# Shaping a minibinder for a CPCC family protein

A tyrosine lies on a strand of our target, a CPCC family cysteine-rich protein from Pseudomonadota, offering a ring to pack against and polar atoms for hydrogen bonds.

Target sequence: MAILEEFSGYWEPSPRWQGTAYARRRGFFEAHPEHCNGHVPCPACGYPTLRRRNSYDCCSLCGWEDDGQDDPWAHERWGGPNNNSLDQARENFEQTRCVWSLAERGNFSAWNEAVLFDPRAIEARDRICQAYDALMALARPAEIAAQWGKIDAMWSHWDDLEKAIRAEVDRAMKPSE

Starting binder, 63 residues: RRLRPEEREILERIIRKYFERFGSDEPFEELAESFYNYYRSFFERHDIDPRNEDFRELLRELQ

Here is the predicted structure of the unmutated complex.
């Protein structure tokens, strides 16, 4: 207790998240900017995916649009671009590797829904999560840089997968004339 | 009041994202209201009135 109070200015998990995988990764990347390759942790997924906080940038991994919400207000629904509270987004990410739940299917355009919930897309995001997780075990700058090279390559392959999924949807949605 | 450069940058980005997702075909006043309601957190956090002239000018420009 006293140790956490001595680190004022660090992100501190609310009790709901203490001891979770989310808190471990969010806490790690907040404390270790040298592992983040110039990024900062997303408040929803905890991975170093944002260029900066509070600028309405979208997390490329989970889809959270960063309106500045964070702890201790993560239980609140702030509205606007994010329909779910930050806490709900954190829970959803553990199942779908995005900020939306499977129960929200049907609420998206065909493109967005396919990219969010196609099993190939979920698996690809999970592999990217594993690649970020590997950073937490590295201490040497050269190893960290090499791991970021792998992460960047995985994001390039994600771009190709997203385009392929959208093209499949386009072909399925266009009626024969 | 005038929007700060960083506020204008964010606003332009979120207006373009909004138009990409929902289109921009509505009459201007309805579009401005719908956009405000969708991004209300931005306006509240930055203390920007939905009638702000810089915002409305930018919205017209991009519509």
């Amino acid at each position: 207790m006293a140790i956490l109070e001595e680190f004022s200015g660090y992100w501190e998990p609310s009790p709901r998240w203490q001891g979770t995988a989310y808190a471990r990764r969010r806490g790690f990347f907040e404390a270790h900017p040298e592992h983040c390759n110039g990024h900062v942790p997303c408040p929803a997924c905890g991975y170093p995916t944002l260029r900066r906080r509070n600028s309405y940038d979208c997390c490329s991994l989970c889809g959270w649009e960063d309106d500045g919400q964070d702890d201790p207000w993560a239980h609140e629904r702030w509205g606007g671009p994010n329909n779910n509270s930050l806490d709900q987004a954190r829970e959803n990410f553990e199942q779908t590797r995005c900020v939306w739940s499977l129960a929200e299917r049907g609420n998206f355009s065909a493109w967005n829904e396919a990219v969010l919930f196609d099993p190939r897309a979920i698996e690809a995001r999970d592999r990217i999560c594993q690649a970020y997780d590997a950073l937490m075990a590295l201490a040497r700058p050269a190893e960290i840089a090499a791991q970021w090279g792998k992460i960047d390559a995985m994001w390039s392959h994600w771009d190709d997968l997203e385009k392929a999924i959208r093209a499949e949807v386009d072909r399925a949605m266009k009626p024969s004339e | 009041r005038r929007l700060r450069p960083e506020e204008r940058e964010i606003l332009e980005r979120i207006i373009r994202k909004y138009f990409e997702r929902f289109g921009s075909d509505e009459p201007f006043e309805e579009l401005a209201e719908s956009f405000y309601n969708y991004y209300r957190s931005f306006f509240e956090r930055h203390d920007i009135d939905p009638r702000n002239e810089d915002f409305r000018e930018l919205l017209r420009e991009l519509q």

All structures and effects here come from computation, not measurement, and real binding may differ. Each step changes the working design, the best binder so far. We begin with one that the model cannot place reliably on the target.

## Step 1

Changing I to K at position 14 and R to K at position 45 is a predicted loss for binding. The first adds charge to helix 1, and the second keeps it on helix 2. Neither design docks convincingly, so contacts offer no explanation. The starting binder stays.

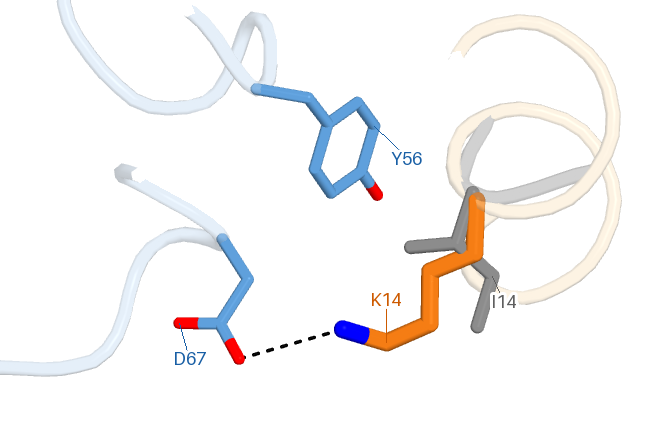
I to K at position 14 near target Y56 and D67, with the old binder laid onto the new pose (old side chain gray, new orange, target blue). Dashes in these pictures mark polar contacts in a single prediction; the discussion ignores those that don't recur across predictions.

## Step 2

With S to H at position 41 and H to R at position 46, the predicted hold on the target is firmer than the working design's. A credible pose appears. On helix 2, H41 lays its ring against target W78, while R46 hydrogen-bonds to the backbone of target N54. Either could be responsible, and both are carried forward.

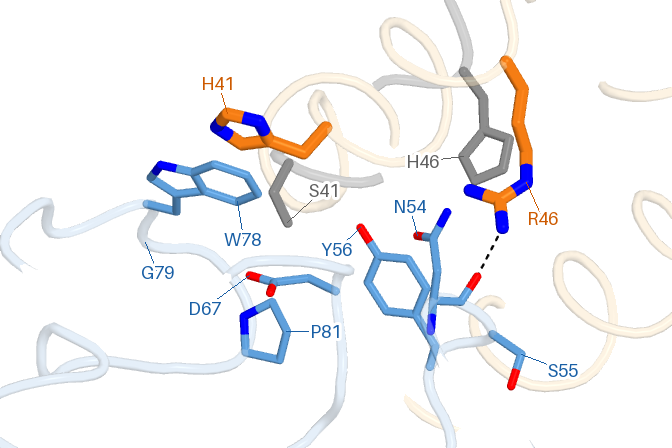
S to H at position 41 and H to R at position 46, with target residues including N54 and W78.

## Step 3

According to the model, R to N at position 45 with D to G at position 47 greatly increases binding. On helix 2, R45 only grazes target N54, D67, G68 and W78, and N45 grazes just D67 and W78. Loop position 47 makes no lasting contact either way. Glycine may ease the turn, but the contacts do not explain the gain. We keep both changes.

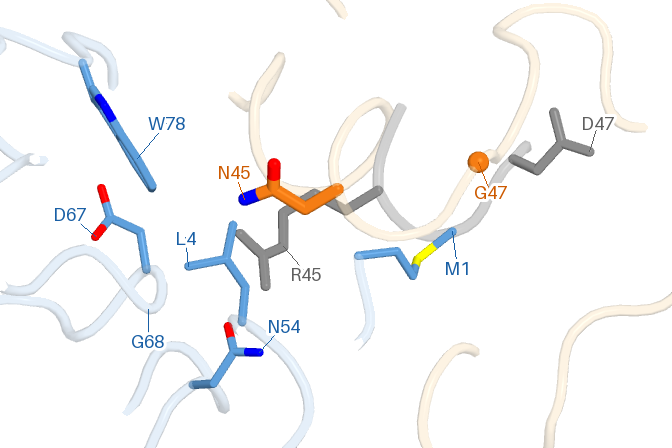
R to N at position 45 and D to G at position 47, with target residues including N54, D67 and W78.

## Step 4

With R to D at position 4 and F to Y at position 42, predicted binding goes down sharply. Loop position 4 has no stable contact, and either ring at 42, on helix 2, packs against target Y56 while its backbone hydrogen-bonds to that residue.

The shifts occur elsewhere. Binder R13 loses its salt bridge to target D57 and nears the like-charged R51, and binder K17 loses its bond to the Y56 backbone. Binder E6 gains a salt bridge to target R52, apparently too little to compensate. We discard the pair.

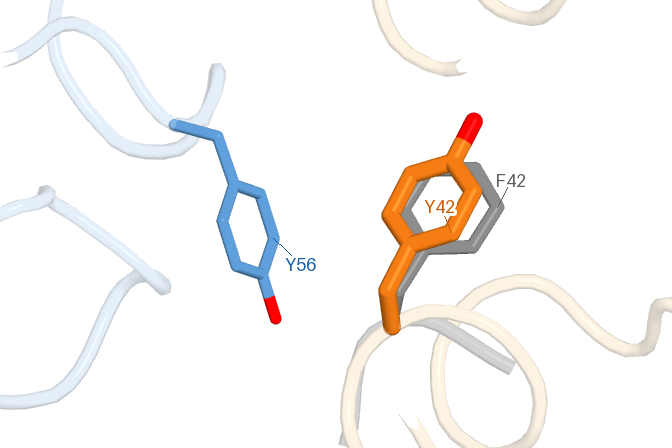
F to Y at position 42, beside target Y56.

## Step 5

For E to G at position 20, the model expects binding to fall steeply. Neither residue keeps contact with the target, yet the pose changes. Glycine is a poor helix former and may unsettle helix 1. E20 stays.

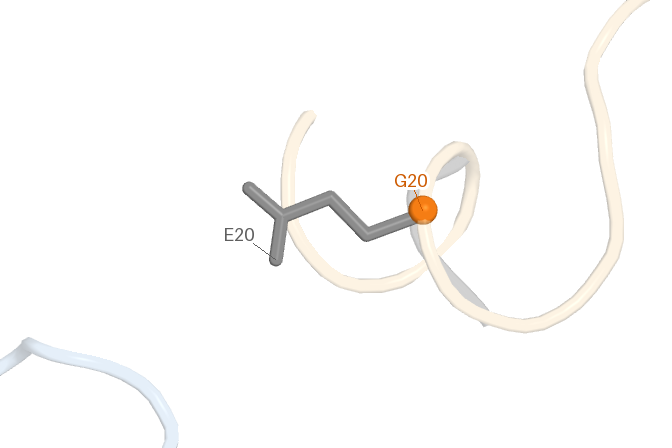
E to G at position 20, with the old binder laid onto the new pose and no target residue close enough to draw.

## Step 6

The variant with E to G at position 9 and R to Y at position 46 is modelled as a badly compromised binder. Helix 1 loses the salt bridge from E9 to target R52. Y46 still bonds to the backbone of target N54 but lacks arginine's second bond to that residue. New bonds from binder E6 to R52, and from binder N45 to N54 and the target's D67 backbone, do not rescue it. Neither change stays.

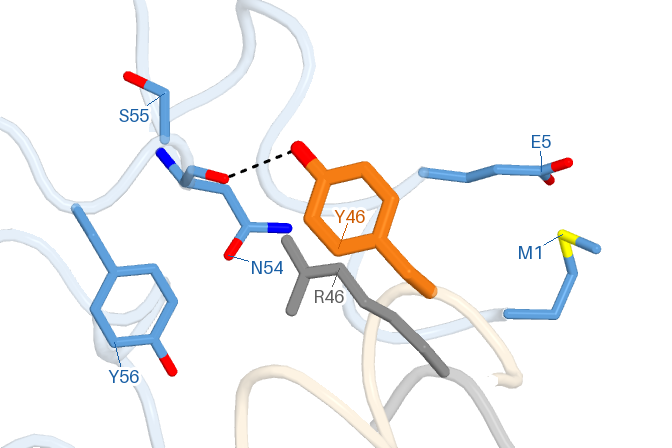
R to Y at position 46, with target residues including N54, S55 and Y56.

## Step 7

Changing R to K at position 4 and R to Y at position 13 is a large predicted loss, leaving no reliable pose. R4 has no stable contact. R13, on helix 1, sits near the like-charged target R52 but bonds to the S55 and Y56 backbone and pairs with D57. Its replacement is the likelier cause, though this step cannot separate the two. Both arginines remain.

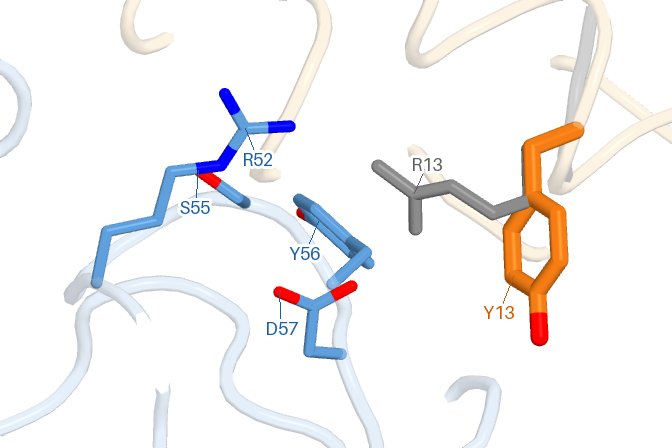
R to Y at position 13 near target R52, S55, Y56 and D57, with the variant laid onto the earlier pose.

## Step 8

With F to Y at position 42 alone, the predicted hold is looser. Position 42 keeps its contacts with target Y56, but binder R13 loses its bond to the Y56 backbone. The added hydroxyl gains no partner and may disturb the fit, so F42 stays.

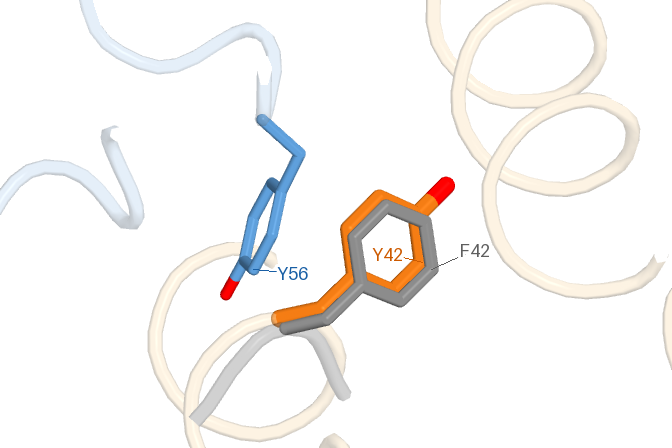
F to Y at position 42, next to target Y56.

## Step 9

In the model, K to R at position 17 increases binding. Both residues reach from helix 1 to bond with the target's Y56 backbone and form a salt bridge with E65. Arginine also packs against target C58 and E65, so its broad, flat tip probably adds useful surface. R17 joins the working design.

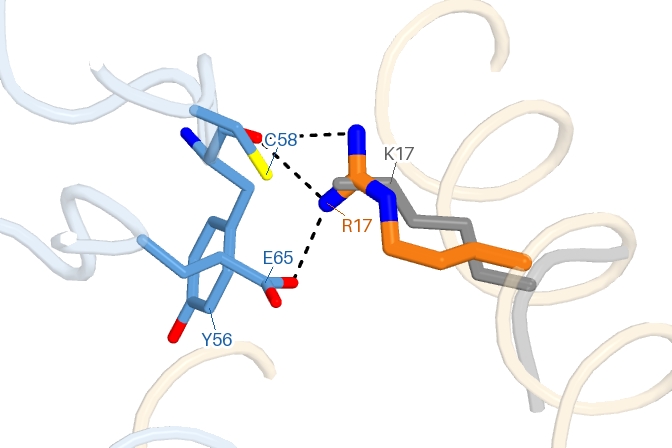
K to R at position 17, with target Y56, C58 and E65.

## Step 10

With R to K at position 46, predicted binding goes down a long way. Arginine makes two hydrogen bonds to target N54, whereas lysine only brushes it. The charge is unchanged, which suggests that arginine's reach and multiple donors are what matter. We retain R46.

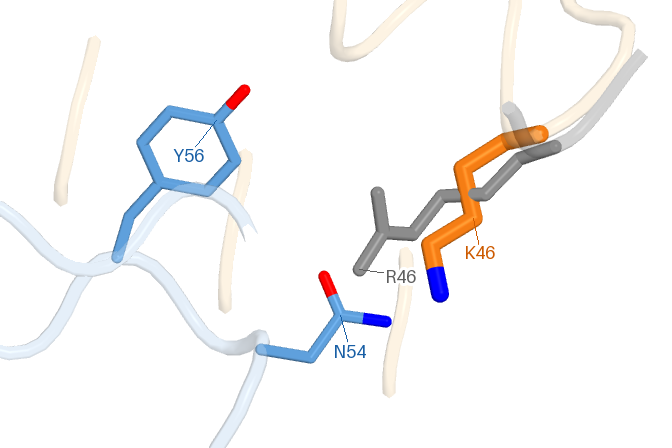
R to K at position 46, with target N54 and Y56.

## Step 11

For I to M at position 10 with F to V at position 42, the model expects binding to fall heavily, and it finds no dependable pose. I10 on helix 1 packs against target S55 and Y56, and F42 also presses on Y56. A more flexible side chain and a smaller one may together loosen that packing. Both changes are dropped.

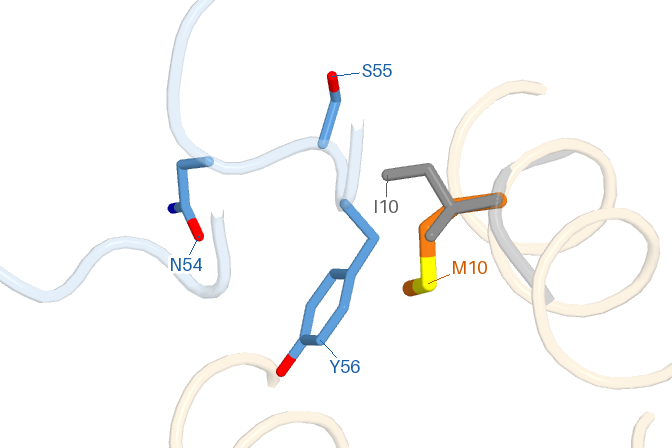
I to M at position 10 near target N54, S55 and Y56, with the variant laid onto the earlier pose.

## Step 12

The variant with E to A at position 9 and H to Y at position 41 is predicted to be a much poorer binder. Y41 still packs against target W78, but alanine cannot form the salt bridge to target R52. Binder R13 no longer sits near R52, yet any relief from repulsion seems insufficient. We keep neither change.

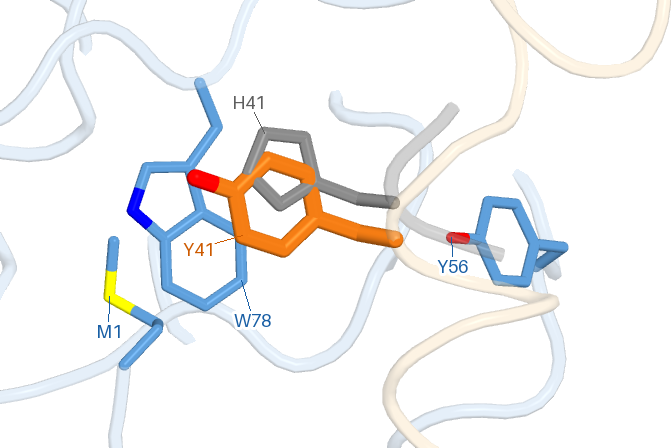
H to Y at position 41, with target M1, Y56 and W78.

## Step 13

Changing I to V at position 14 and H to Y at position 41 is a predicted loss. Position 14, on helix 1, still packs against target Y56, and position 41 against W78, so the contacts show no clear cause. The drop is milder than in step 12, hinting that losing E9 mattered there. The working design stands.

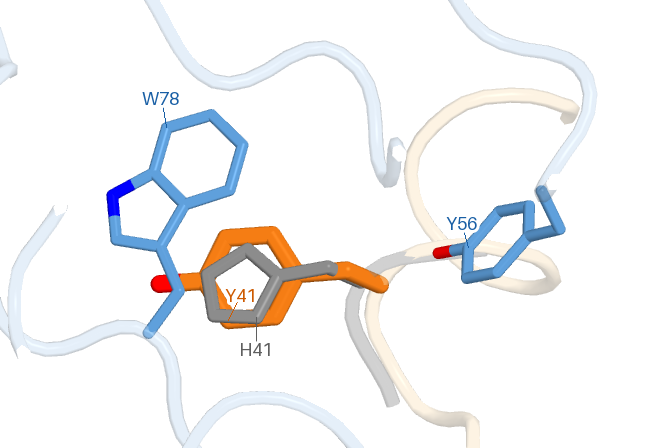
H to Y at position 41, beside target Y56 and W78.

## Step 14

With R to Q at position 13 and R to L at position 46, the modelled hold is far looser. Q13 removes the like-charge pairing with target R52 and bonds to the backbone of both S55 and Y56, where R13 now reaches only S55. However, L46 trades both bonds to target N54 for packing against target L4, and binder R17 stops packing on target C58. Step 10 makes position 46 the likelier cause. We discard both.

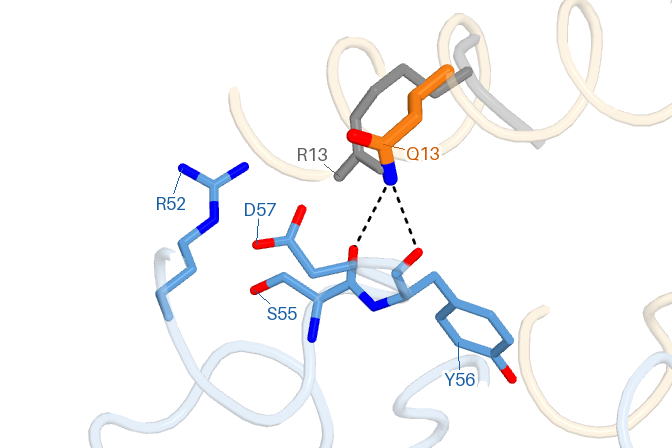
R to Q at position 13, with target R52, S55, Y56 and D57.

## Step 15

According to the model, R to Q at position 17 greatly decreases binding. Shorter and neutral, glutamine only skims target E65, giving up the salt bridge, the Y56 backbone bond and the C58 packing. Binder Y39 also loses its hydrogen bond to E65. With step 9, this suggests that both length and positive charge count. R17 remains.

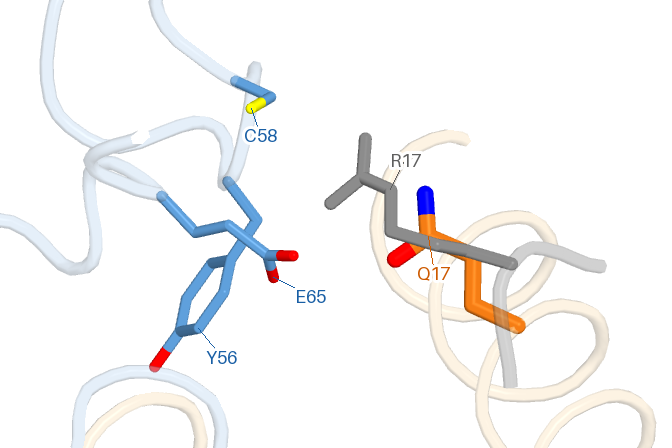
R to Q at position 17, with target Y56, C58 and E65.

## Step 16

With Y to L at position 38, predicted binding goes down markedly. Tyrosine on helix 2 covers target G80 and P81, while leucine reaches only G80. Aromatic rings stack well on proline, which probably explains the difference. Y38 stays.

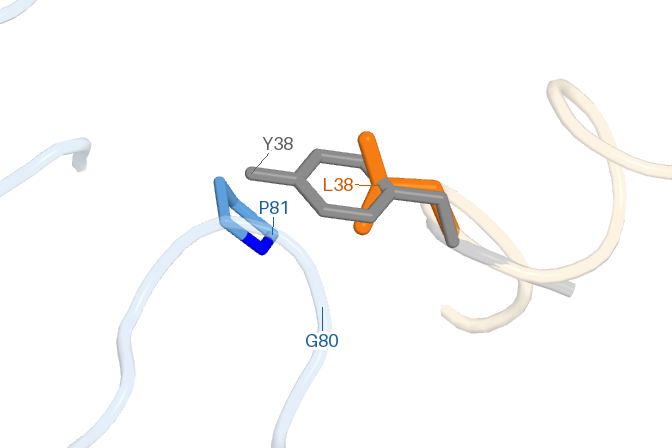
Y to L at position 38, with target G80 and P81.

## Step 17

For F to Y at position 42, now alongside R17, the model again expects binding to fall. The packing and hydrogen bond to target Y56 persist, so the contacts leave the loss unexplained. We keep F42.

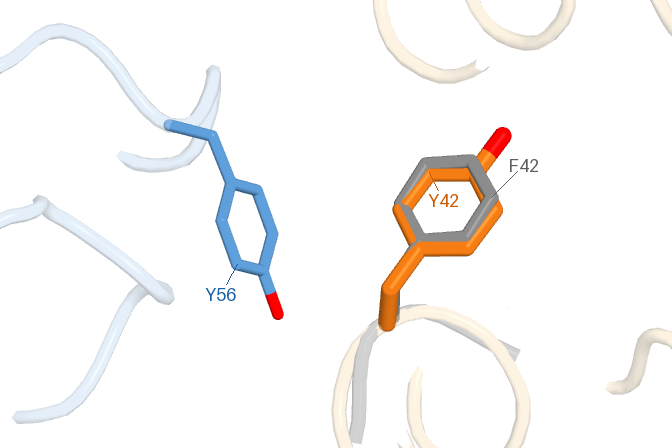
F to Y at position 42, against target Y56.

## The resulting design

The best design comes from step 9 and carries R17, H41, N45, R46 and G47. It has a confidently modelled interface and is predicted to bind far better than the start.

Final sequence: RRLRPEEREILERIIRRYFERFGSDEPFEELAESFYNYYRHFFENRGIDPRNEDFRELLRELQ

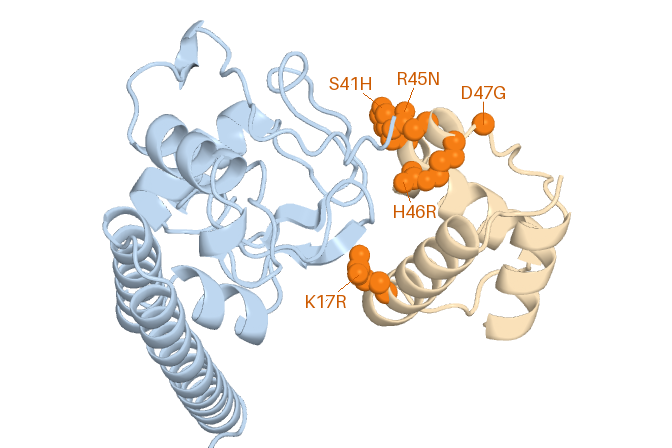
The final complex, with the target pale blue, the binder pale orange and side chains that differ from the start as orange spheres.

## What this target wants

The predictions favor surrounding target Y56 with the binder's hydrophobic and aromatic I10, I14, F42 and Y39. They favor an aromatic ring at 38 over target G80 and P81, and the best design sets H41 against target W78.

Around this core, the model prefers arginine to lysine at 17, facing target E65, and at 46, facing target N54. Binder Y39 also bonds to E65. E9 pairs with target R52 and R13 bonds to the S55 backbone, though neither was changed alone. N45 and G47 are favored as a pair.

The predictions argue against a hydroxyl on the ring at 42, leucine at 38, glutamine at 17, lysine at 46 and glycine at 20, where even a position without target contact can alter the pose.